User: The target is thioredoxin from Pseudomonadota: MSDTTVPRFFEQFPMRRVRETVLDAVLAEPDDGLSILFLWGRDCPNCDIAKGALLLARERFQWSRVRWLHDNVYEDPAMATRFGLHGIPAFFVFCGTRKLGRITSWPSAEAFAQAIEGQLAALAPAQG
The starting minibinder is: MISFEEWLDSLDENLRDSIQDEAKAVLGQLPISWHDDPPSPELRRMFRRVARRRYREYLRRNQ

Modelled complex:
């Protein structure tokens, strides 16, 4: 019932909770890196696998130029509708408001990391 | 009644993405898709095969 439930994972791997109604505004905030939007929900074994893998290697997945966002699509169905989701977990990757692409399952920690690191390498150098 | 090509050209991004995701799954490709990566000829062919199935479903719903 409560949409304020915060699984213990997010205490150890902080992400910003973003509902569909504010997603455009959040993506429009000044940011010269990437945003990764993690869409998940209850009763999702593959979401649990993804969370476990992220935690196990969190030193690698907490890239300084990546802002991690998340939403529970069971509690926010507008987000699932917006992205036409057919399953979870799903990860949508943005540079500012421009959607770069998506990862629509959990492929493996190494495949996920290489995919994101490839996009980071394509970004313009950070200021400073 | 719109043709397959007209229907395909009318699809929003979500539905096109859904078709591509299914096509990649059928081909056993990783579920990783970047906007700027051109699809391989194999993926383009599978995309159209999946799209034709979806079009037939669309026709049944709208008869």
């Amino acid at each position: 019932m409560s949409d304020t439930t915060v699984p213990r994972f997010f205490e150890q791997f902080p992400m910003r909770r973003v509902r569909e109604t504010v997603l455009d505004a959040v993506l429009a905030e000044p940011d010269d890196g990437l945003s990764i939007l993690f869409l998940w929900g209850r009763d999702c074994p593959n979401c649990d696998i993804a969370k476990g893998a992220l935690l196990l290697a969190r030193e690698r997945f907490q890239w300084s130029r990546v802002r991690w966002l998340h939403d529970n699509v069971y509690e926010d169905p507008a987000m699932a509708t917006r992205f036409g989701l057919h399953g979870i977990p799903a990860f949508f990757v943005f540079c500012g408001t421009r959607k770069l692409g998506r990862i629509t399952s959990w492929p493996s920690a190494e495949a996920f990391a290489q995919a994101i690191e490839g996009q980071l390498a394509a970004l313009a150098p950070a200021q400073g | 009644m719109i043709s397959f090509e007209e229907w395909l050209d009318s699809l929003d991004e979500n539905l096109r993405d859904s078709i591509q995701d299914e096509a990649k799954a059928v081909l056993g490709q990783l579920p990783i898709s970047w906007h700027d990566d051109p699809p391989s000829p194999e993926l383009r062919r599978m995309f159209r095969r999946v799209a034709r199935r979806r079009y037939r479903e669309y026709l049944r719903r709208n008869q």

Model: All the structures and binding outcomes discussed here are computed predictions, not measurements.

User: What does Q20Y+I32V+W34S do to the starting binder?

Model: Predicted affinity falls sharply, and the binder cannot be placed reliably. Originally, helix 2 residue Q20 hydrogen-bonds to target R102, while the binder's strand sets I32 against target I103, P107, A111 and A115, and W34 against V93, L100, G101, A115 and Q119. Shrinking both probably leaves this largely hydrophobic surface uncovered. The start remains the best design so far.

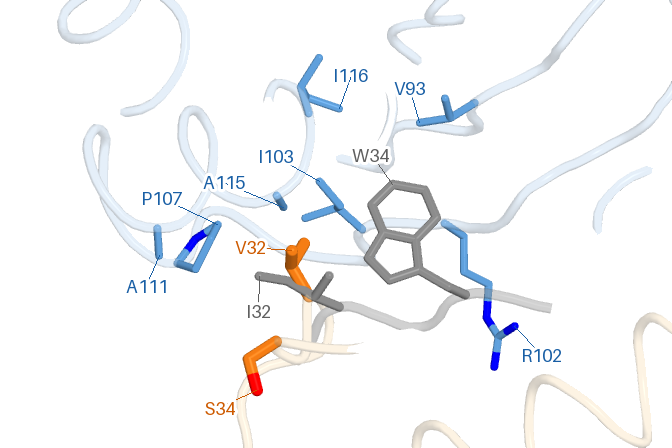
I32V and W34S, laid onto the earlier pose near target V93, I103 and A115, with old side chains gray, new ones orange and target residues blue. Only one of the repeated predictions is pictured each time, with dashes for its possible hydrogen bonds; the description keeps to bonds found in a majority of the models.

User: How does N14Y+W34M compare?

Model: Predicted affinity falls. In helix 2, Y14 rests against target R82 and F83 but lacks the asparagine's hydrogen bond to the R82 backbone. M34 reaches target G101, I103 and Q119, giving up V93, L100 and A115. A flexible methionine may be a poor substitute for the broad tryptophan ring, though either change could be responsible.

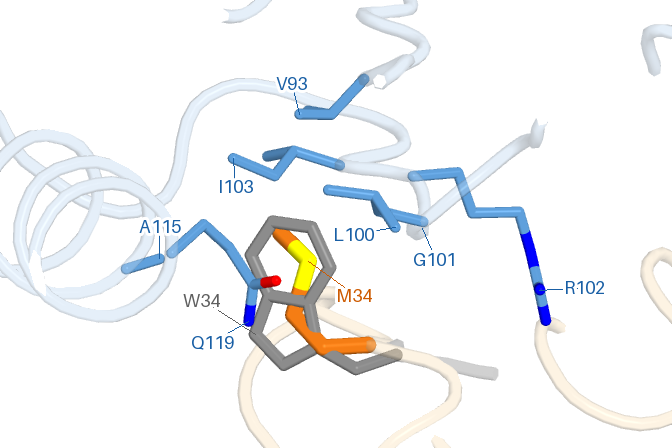
W34M near target V93, L100, G101, I103, A115 and Q119.

User: And E13S+P31F+H35N?

Model: The fall in predicted affinity is large, with no dependable binding arrangement. Serine cannot keep E13's salt bridge to target K99. P31 and H35 flank the binder's strand and make backbone hydrogen bonds with target T104 and L100, respectively, so replacing them may unsettle both ends of the pairing.

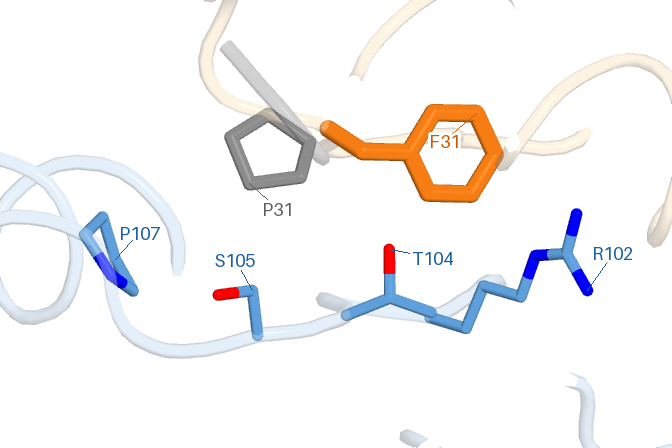
P31F beside target T104, S105 and P107.

User: What happens with D9A+P31G+H35D?

Model: Predicted affinity falls. Position 9, in helix 1, stays clear of the target. G31 and D35 keep their backbone bonds, and D35 adds a salt bridge to target K99. However, glycine loses proline's contact with target S105 and P107, and binder S18 loses its bond to target H86. Proline's surface and rigidity may matter more than the added charge pair.

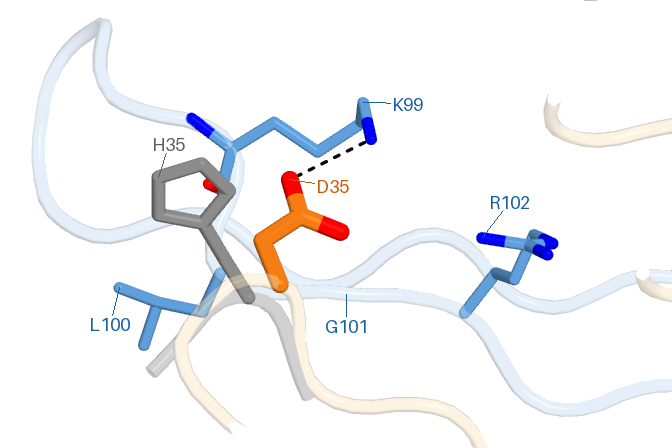
H35D near target K99, L100 and G101.

User: What about S18H+I32W+D36E?

Model: Predicted affinity falls steeply, and no trustworthy complex emerges. Tryptophan may be too bulky for I32's place between target I103 and the helix carrying A111 and A115. Histidine also replaces the small serine bonded to target H86, while loop residue D36 only grazed target R98. Their effects cannot be separated.

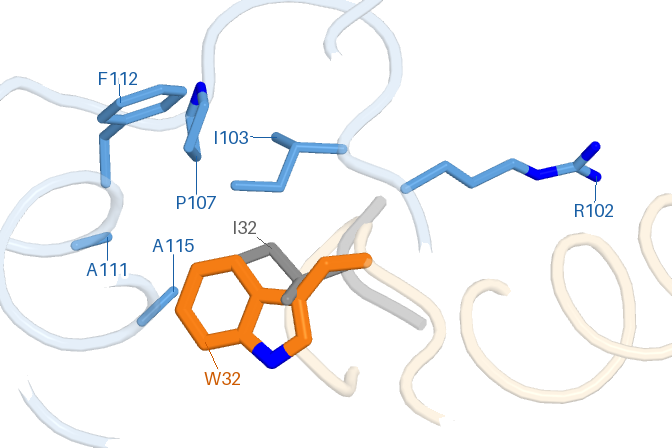
I32W among target I103, P107, A111, F112 and A115.

User: How does N14A+D17E+S33E fare?

Model: It brings a large fall in predicted affinity. A14 still touches target F83 but cannot bond to the R82 backbone. In helix 2, E17 retains D17's salt bridges to target K99 and R102, and E33 retains the strand's backbone pairing with R102. Binder Q20 lets go of R102. With so much preserved, the contacts explain the size of the fall poorly.

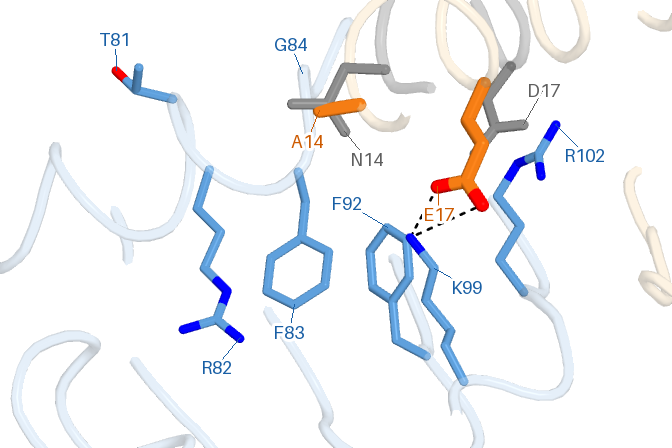
D17E and N14A near target R82, F83, K99 and R102.

User: What does Q20F+K24L+S33L give?

Model: Predicted affinity holds about level, so the start is retained. F20 drops the hydrogen bond to target R102, position 24 remains off the interface, and L33 pairs with R102 through its backbone as serine did. Binder S18 loses its bond to target H86, while D36 gains a salt bridge to target R98. The Q20 and S18 bonds appear dispensable, at least in this combination.

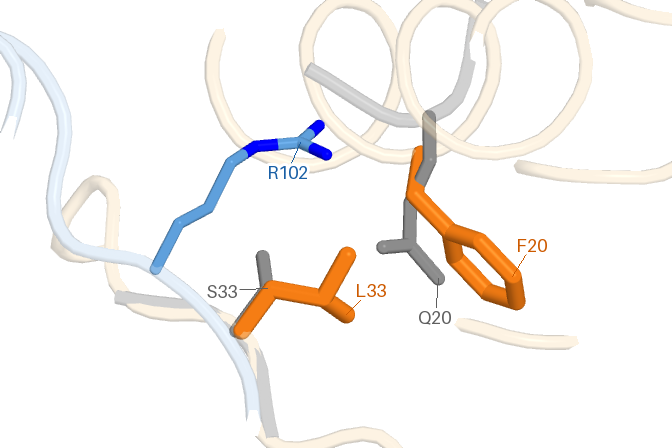
S33L and Q20F around target R102.

User: And D17E+D21E?

Model: Predicted affinity falls sharply, although both helix 2 positions keep their charge. E17 still bridges target K99 and R102 but loses the backbone hydrogen bond with R102. E21 keeps its R102 salt bridge and adds a bond to target T104. Binder Q20, P31 and S33 also shed contacts, suggesting that the longer acids disturb the fit around R102.

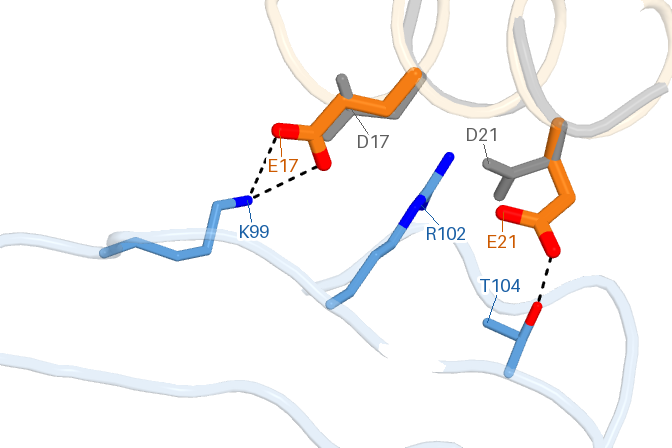
D17E and D21E near target K99, R102 and T104.

User: What comes of D17Q+S33L?

Model: Predicted affinity falls a long way. Neutral Q17 hydrogen-bonds to target R102 but forms no salt bridge with it or with K99. L33 keeps its backbone pairing. Since S33L was tolerated in an earlier combination, D17Q is the likelier cause, perhaps through both lost charge and extra length.

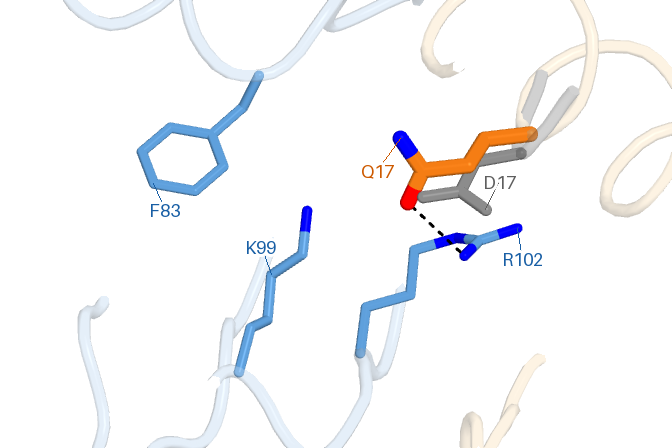
D17Q near target F83, K99 and R102.

User: How about E13S+S33N+D36E?

Model: There is a large fall in predicted affinity, and the binder's placement becomes uncertain. E13's salt bridge to target K99 is removed, and asparagine, which generally favors strands less than serine does, may weaken the pairing with target R102. With D36E also present, the cause is unresolved.

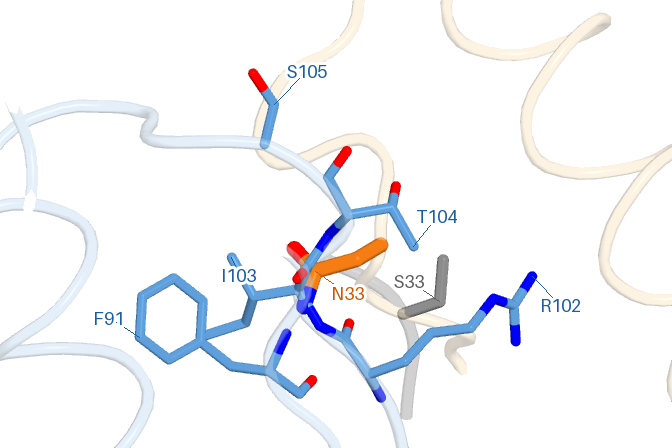
S33N laid onto the earlier pose near target R102, I103 and T104.

User: What does E13N+D17L+S33Y do?

Model: Predicted affinity falls. N13 and L17 lose the salt bridges to target K99, and L17 also loses the one to R102. Both now touch target G84, while Y33 preserves the backbone pairing and binder D21 bonds to target H86. These new contacts may partly compensate: the fall is smaller than in the E17 and Q17 designs, so charge alone cannot explain position 17.

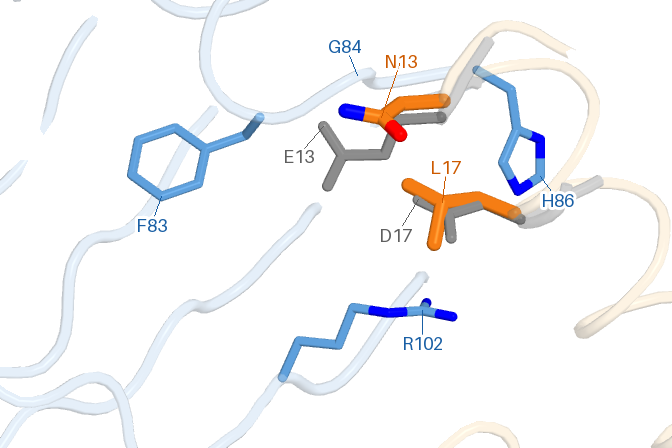
D17L and E13N near target G84, H86 and R102, with the old binder laid onto the new pose.

User: And L15Q+D36E?

Model: Predicted affinity rises, making this the best design so far, and both changes carry forward. Position 15, in helix 2, has no lasting target contact before or after. E36 brushes target Q119 where D36 brushed R98. Such faint contacts do not explain the gain, which might come from the binder's own conformation.

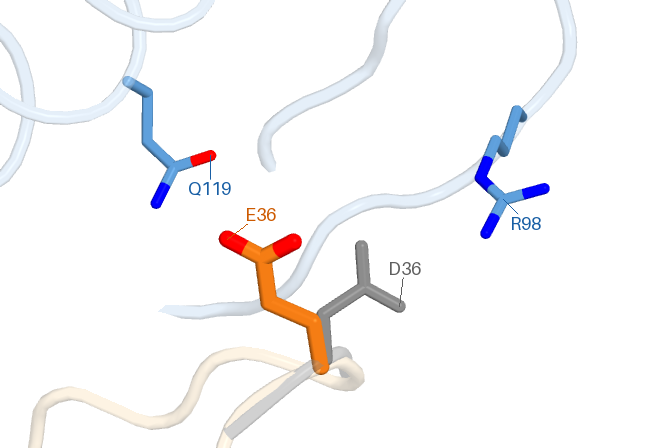
D36E near target R98 and Q119.

User: On that background, what does D21V+H35K do?

Model: Predicted affinity falls sharply, leaving no reliable model of the complex. Valine cannot make D21's salt bridge to target R102. At position 35, which pairs with target L100, lysine introduces a positive charge near target K99. Both could spoil the electrostatic match with this basic strand.

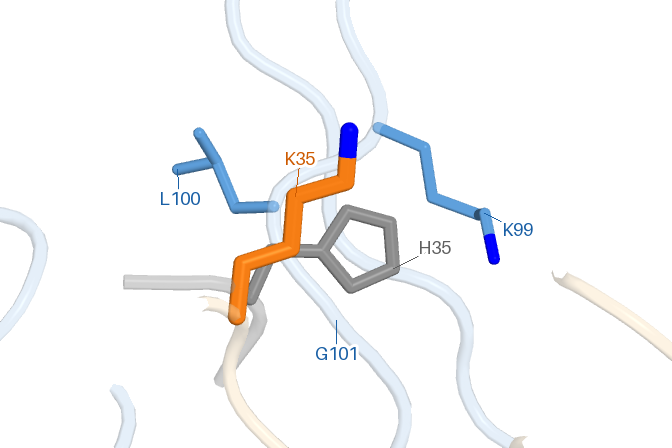
H35K beside target K99, L100 and G101.

User: What about E13L+E36L+R54V?

Model: Predicted affinity falls heavily, and the binder finds no well-defined position. The changes remove E13's salt bridge to target K99, the acid grazing target Q119, and a helix 3 arginine outside the interface. Losing acids may weaken attraction to the target, though an effect on the binder's fold is also possible.

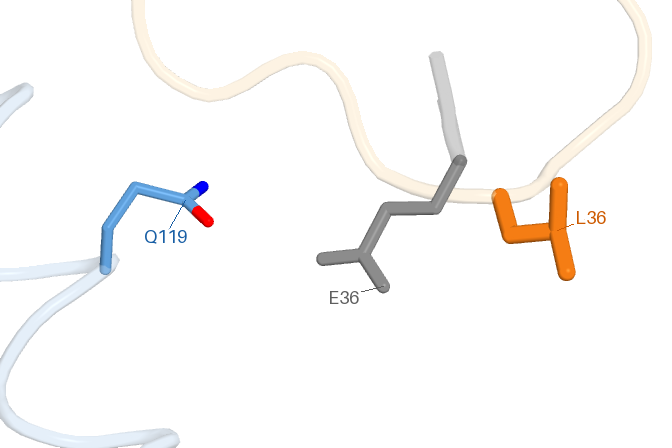
E36L laid onto the earlier pose near target Q119.

User: How does K24R+E36D turn out?

Model: Predicted affinity falls. Position 24 stays away from the target, and the restored D36 skims target R98 instead of Q119. This is consistent with a preference for glutamate at 36, but K24R could contribute, and the contacts say little. The L15Q+D36E design remains the best design so far.

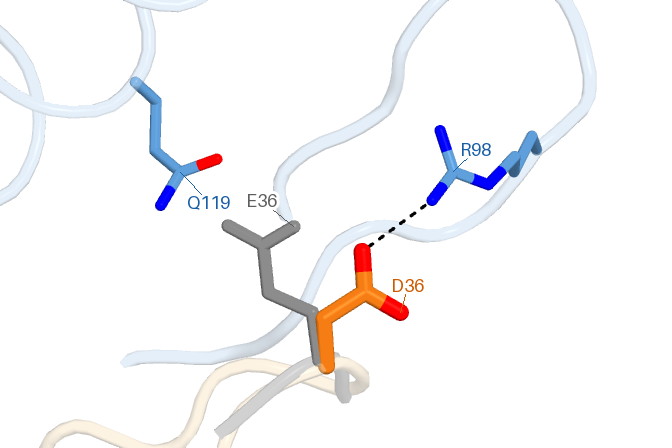
E36D near target R98 and Q119.

User: And R16K+D37K+F47A?

Model: Predicted affinity rises, and all three changes join the best design so far. They lie in helix 2, the loop after the strand and helix 3, respectively, and none holds a target contact before or after. Elsewhere, binder N14 gains contact with target R82 and a hydrogen bond to K99, S18 bonds to the target G84 backbone, and E13 loses its K99 salt bridge. Helix 2 may be settling differently, but no single change can be credited.

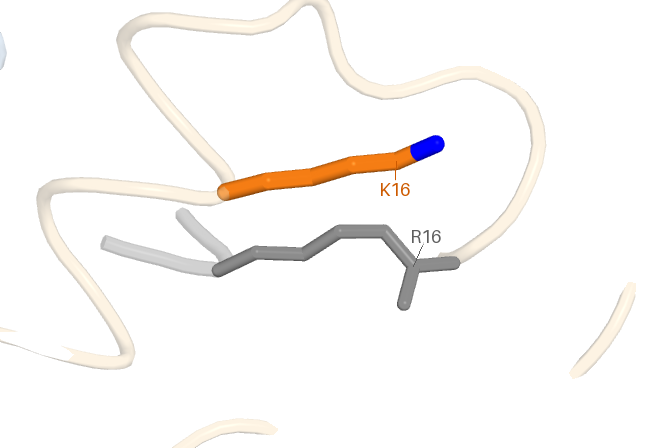
R16K, with no target residue close enough to be drawn.

User: From there, what does Q20K+D21Y give?

Model: A steep fall in predicted affinity follows, with no credible docked structure. Q20 hydrogen-bonded to target R102, and D21 formed a salt bridge with it while touching T104. Because Q20F was tolerated, losing the glutamine's bond seems less important than removing the acid or putting a positive charge beside R102.

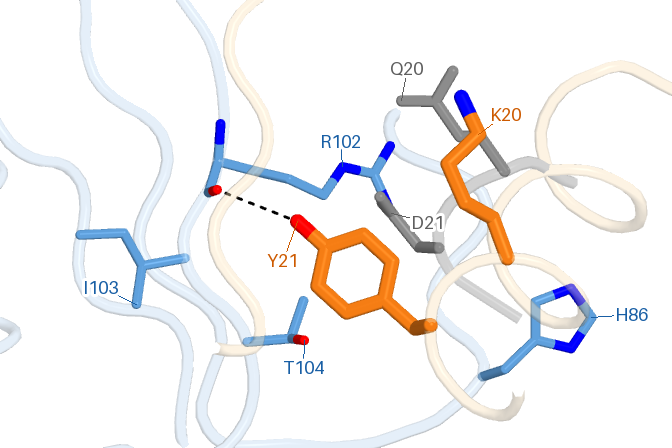
D21Y and Q20K near target H86, R102 and T104.

User: How does N14Y+H35E do?

Model: Predicted affinity falls markedly. Y14 lies against target R82, F83 and K99 without the asparagine's hydrogen bonds to R82 and K99. E35 keeps the pairing with target L100 but trades a bond to the K99 backbone for a salt bridge. Binder S18 also leaves target G84. As with H35D, an added charge pair does not rescue the combination.

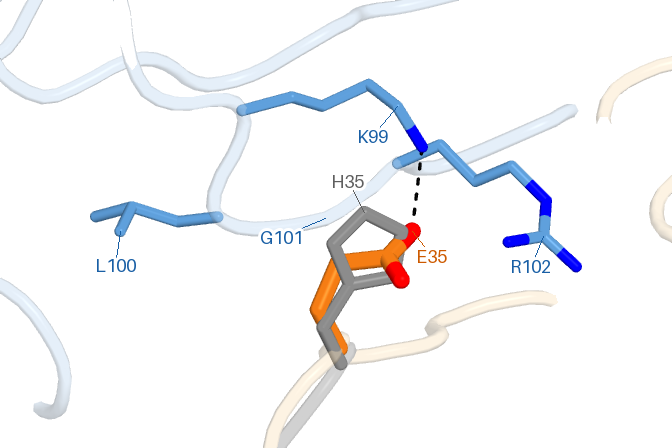
H35E near target K99, L100 and G101.

User: What happens with D17E+S18D+D21E?

Model: Predicted affinity falls sharply, and the changes are dropped. E17 keeps only its salt bridge to target K99, and E21 swaps its R102 salt bridge for a hydrogen bond to target T104. D18 takes up R102 instead and hydrogen-bonds to target H86. Its new contacts apparently cannot replace the original arrangement of short acids around R102.

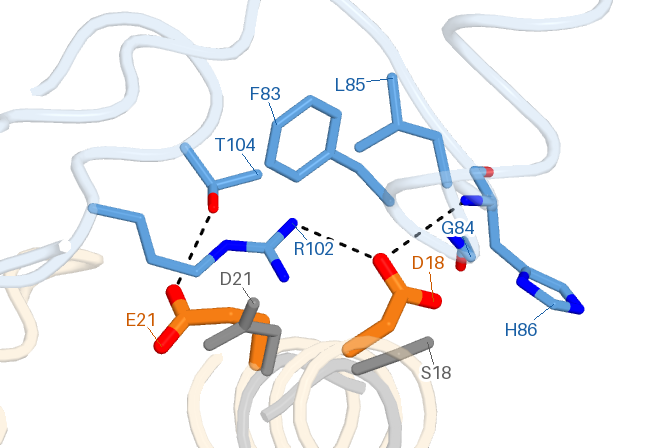
S18D and D21E near target G84, H86, R102 and T104.

User: Which design is best overall, and what does this target want?

Model: The best carries L15Q+R16K+D36E+D37K+F47A, with predicted affinity far above the start and a confidently modelled interface: MISFEEWLDSLDENQKDSIQDEAKAVLGQLPISWHEKPPSPELRRMARRVARRRYREYLRRNQ

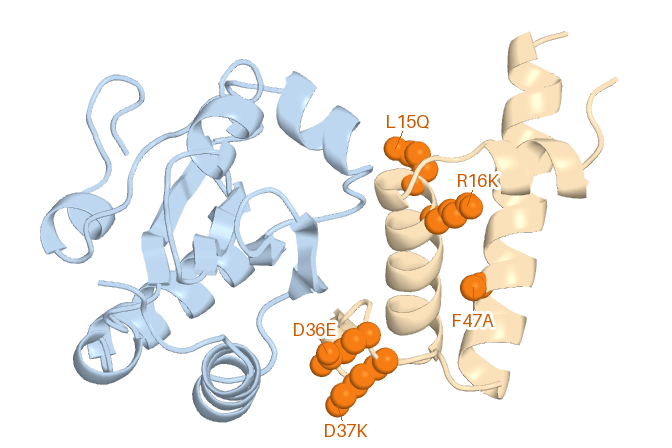
The whole final complex, target pale blue and binder pale orange, with side chains that differ from the start as orange spheres.

The predictions favor a binder strand whose backbone, at P31, S33 and H35, pairs with target T104, R102 and L100. They favor rigid proline at 31, mid-sized hydrophobic isoleucine at 32 and broad tryptophan at 34, covering the surface around target V93, I103, P107 and A115. Position 33 can accept leucine, while histidine remains preferred at 35.

On helix 2, they favor short acids: D17 for target K99 and R102, and D21 for R102. N14 supplies compact hydrogen bonding to target R82 and K99, and small S18 fits beside target G84. Q20's bond appears optional.

The predictions argue against resizing I32 or W34, lengthening or neutralizing D17 or D21, replacing N14, and placing lysine beside the target's basic strand. Since changes came in groups, these preferences are inferences. The predicted gains come from the edge of the interface or beyond it, with the central side chains left intact.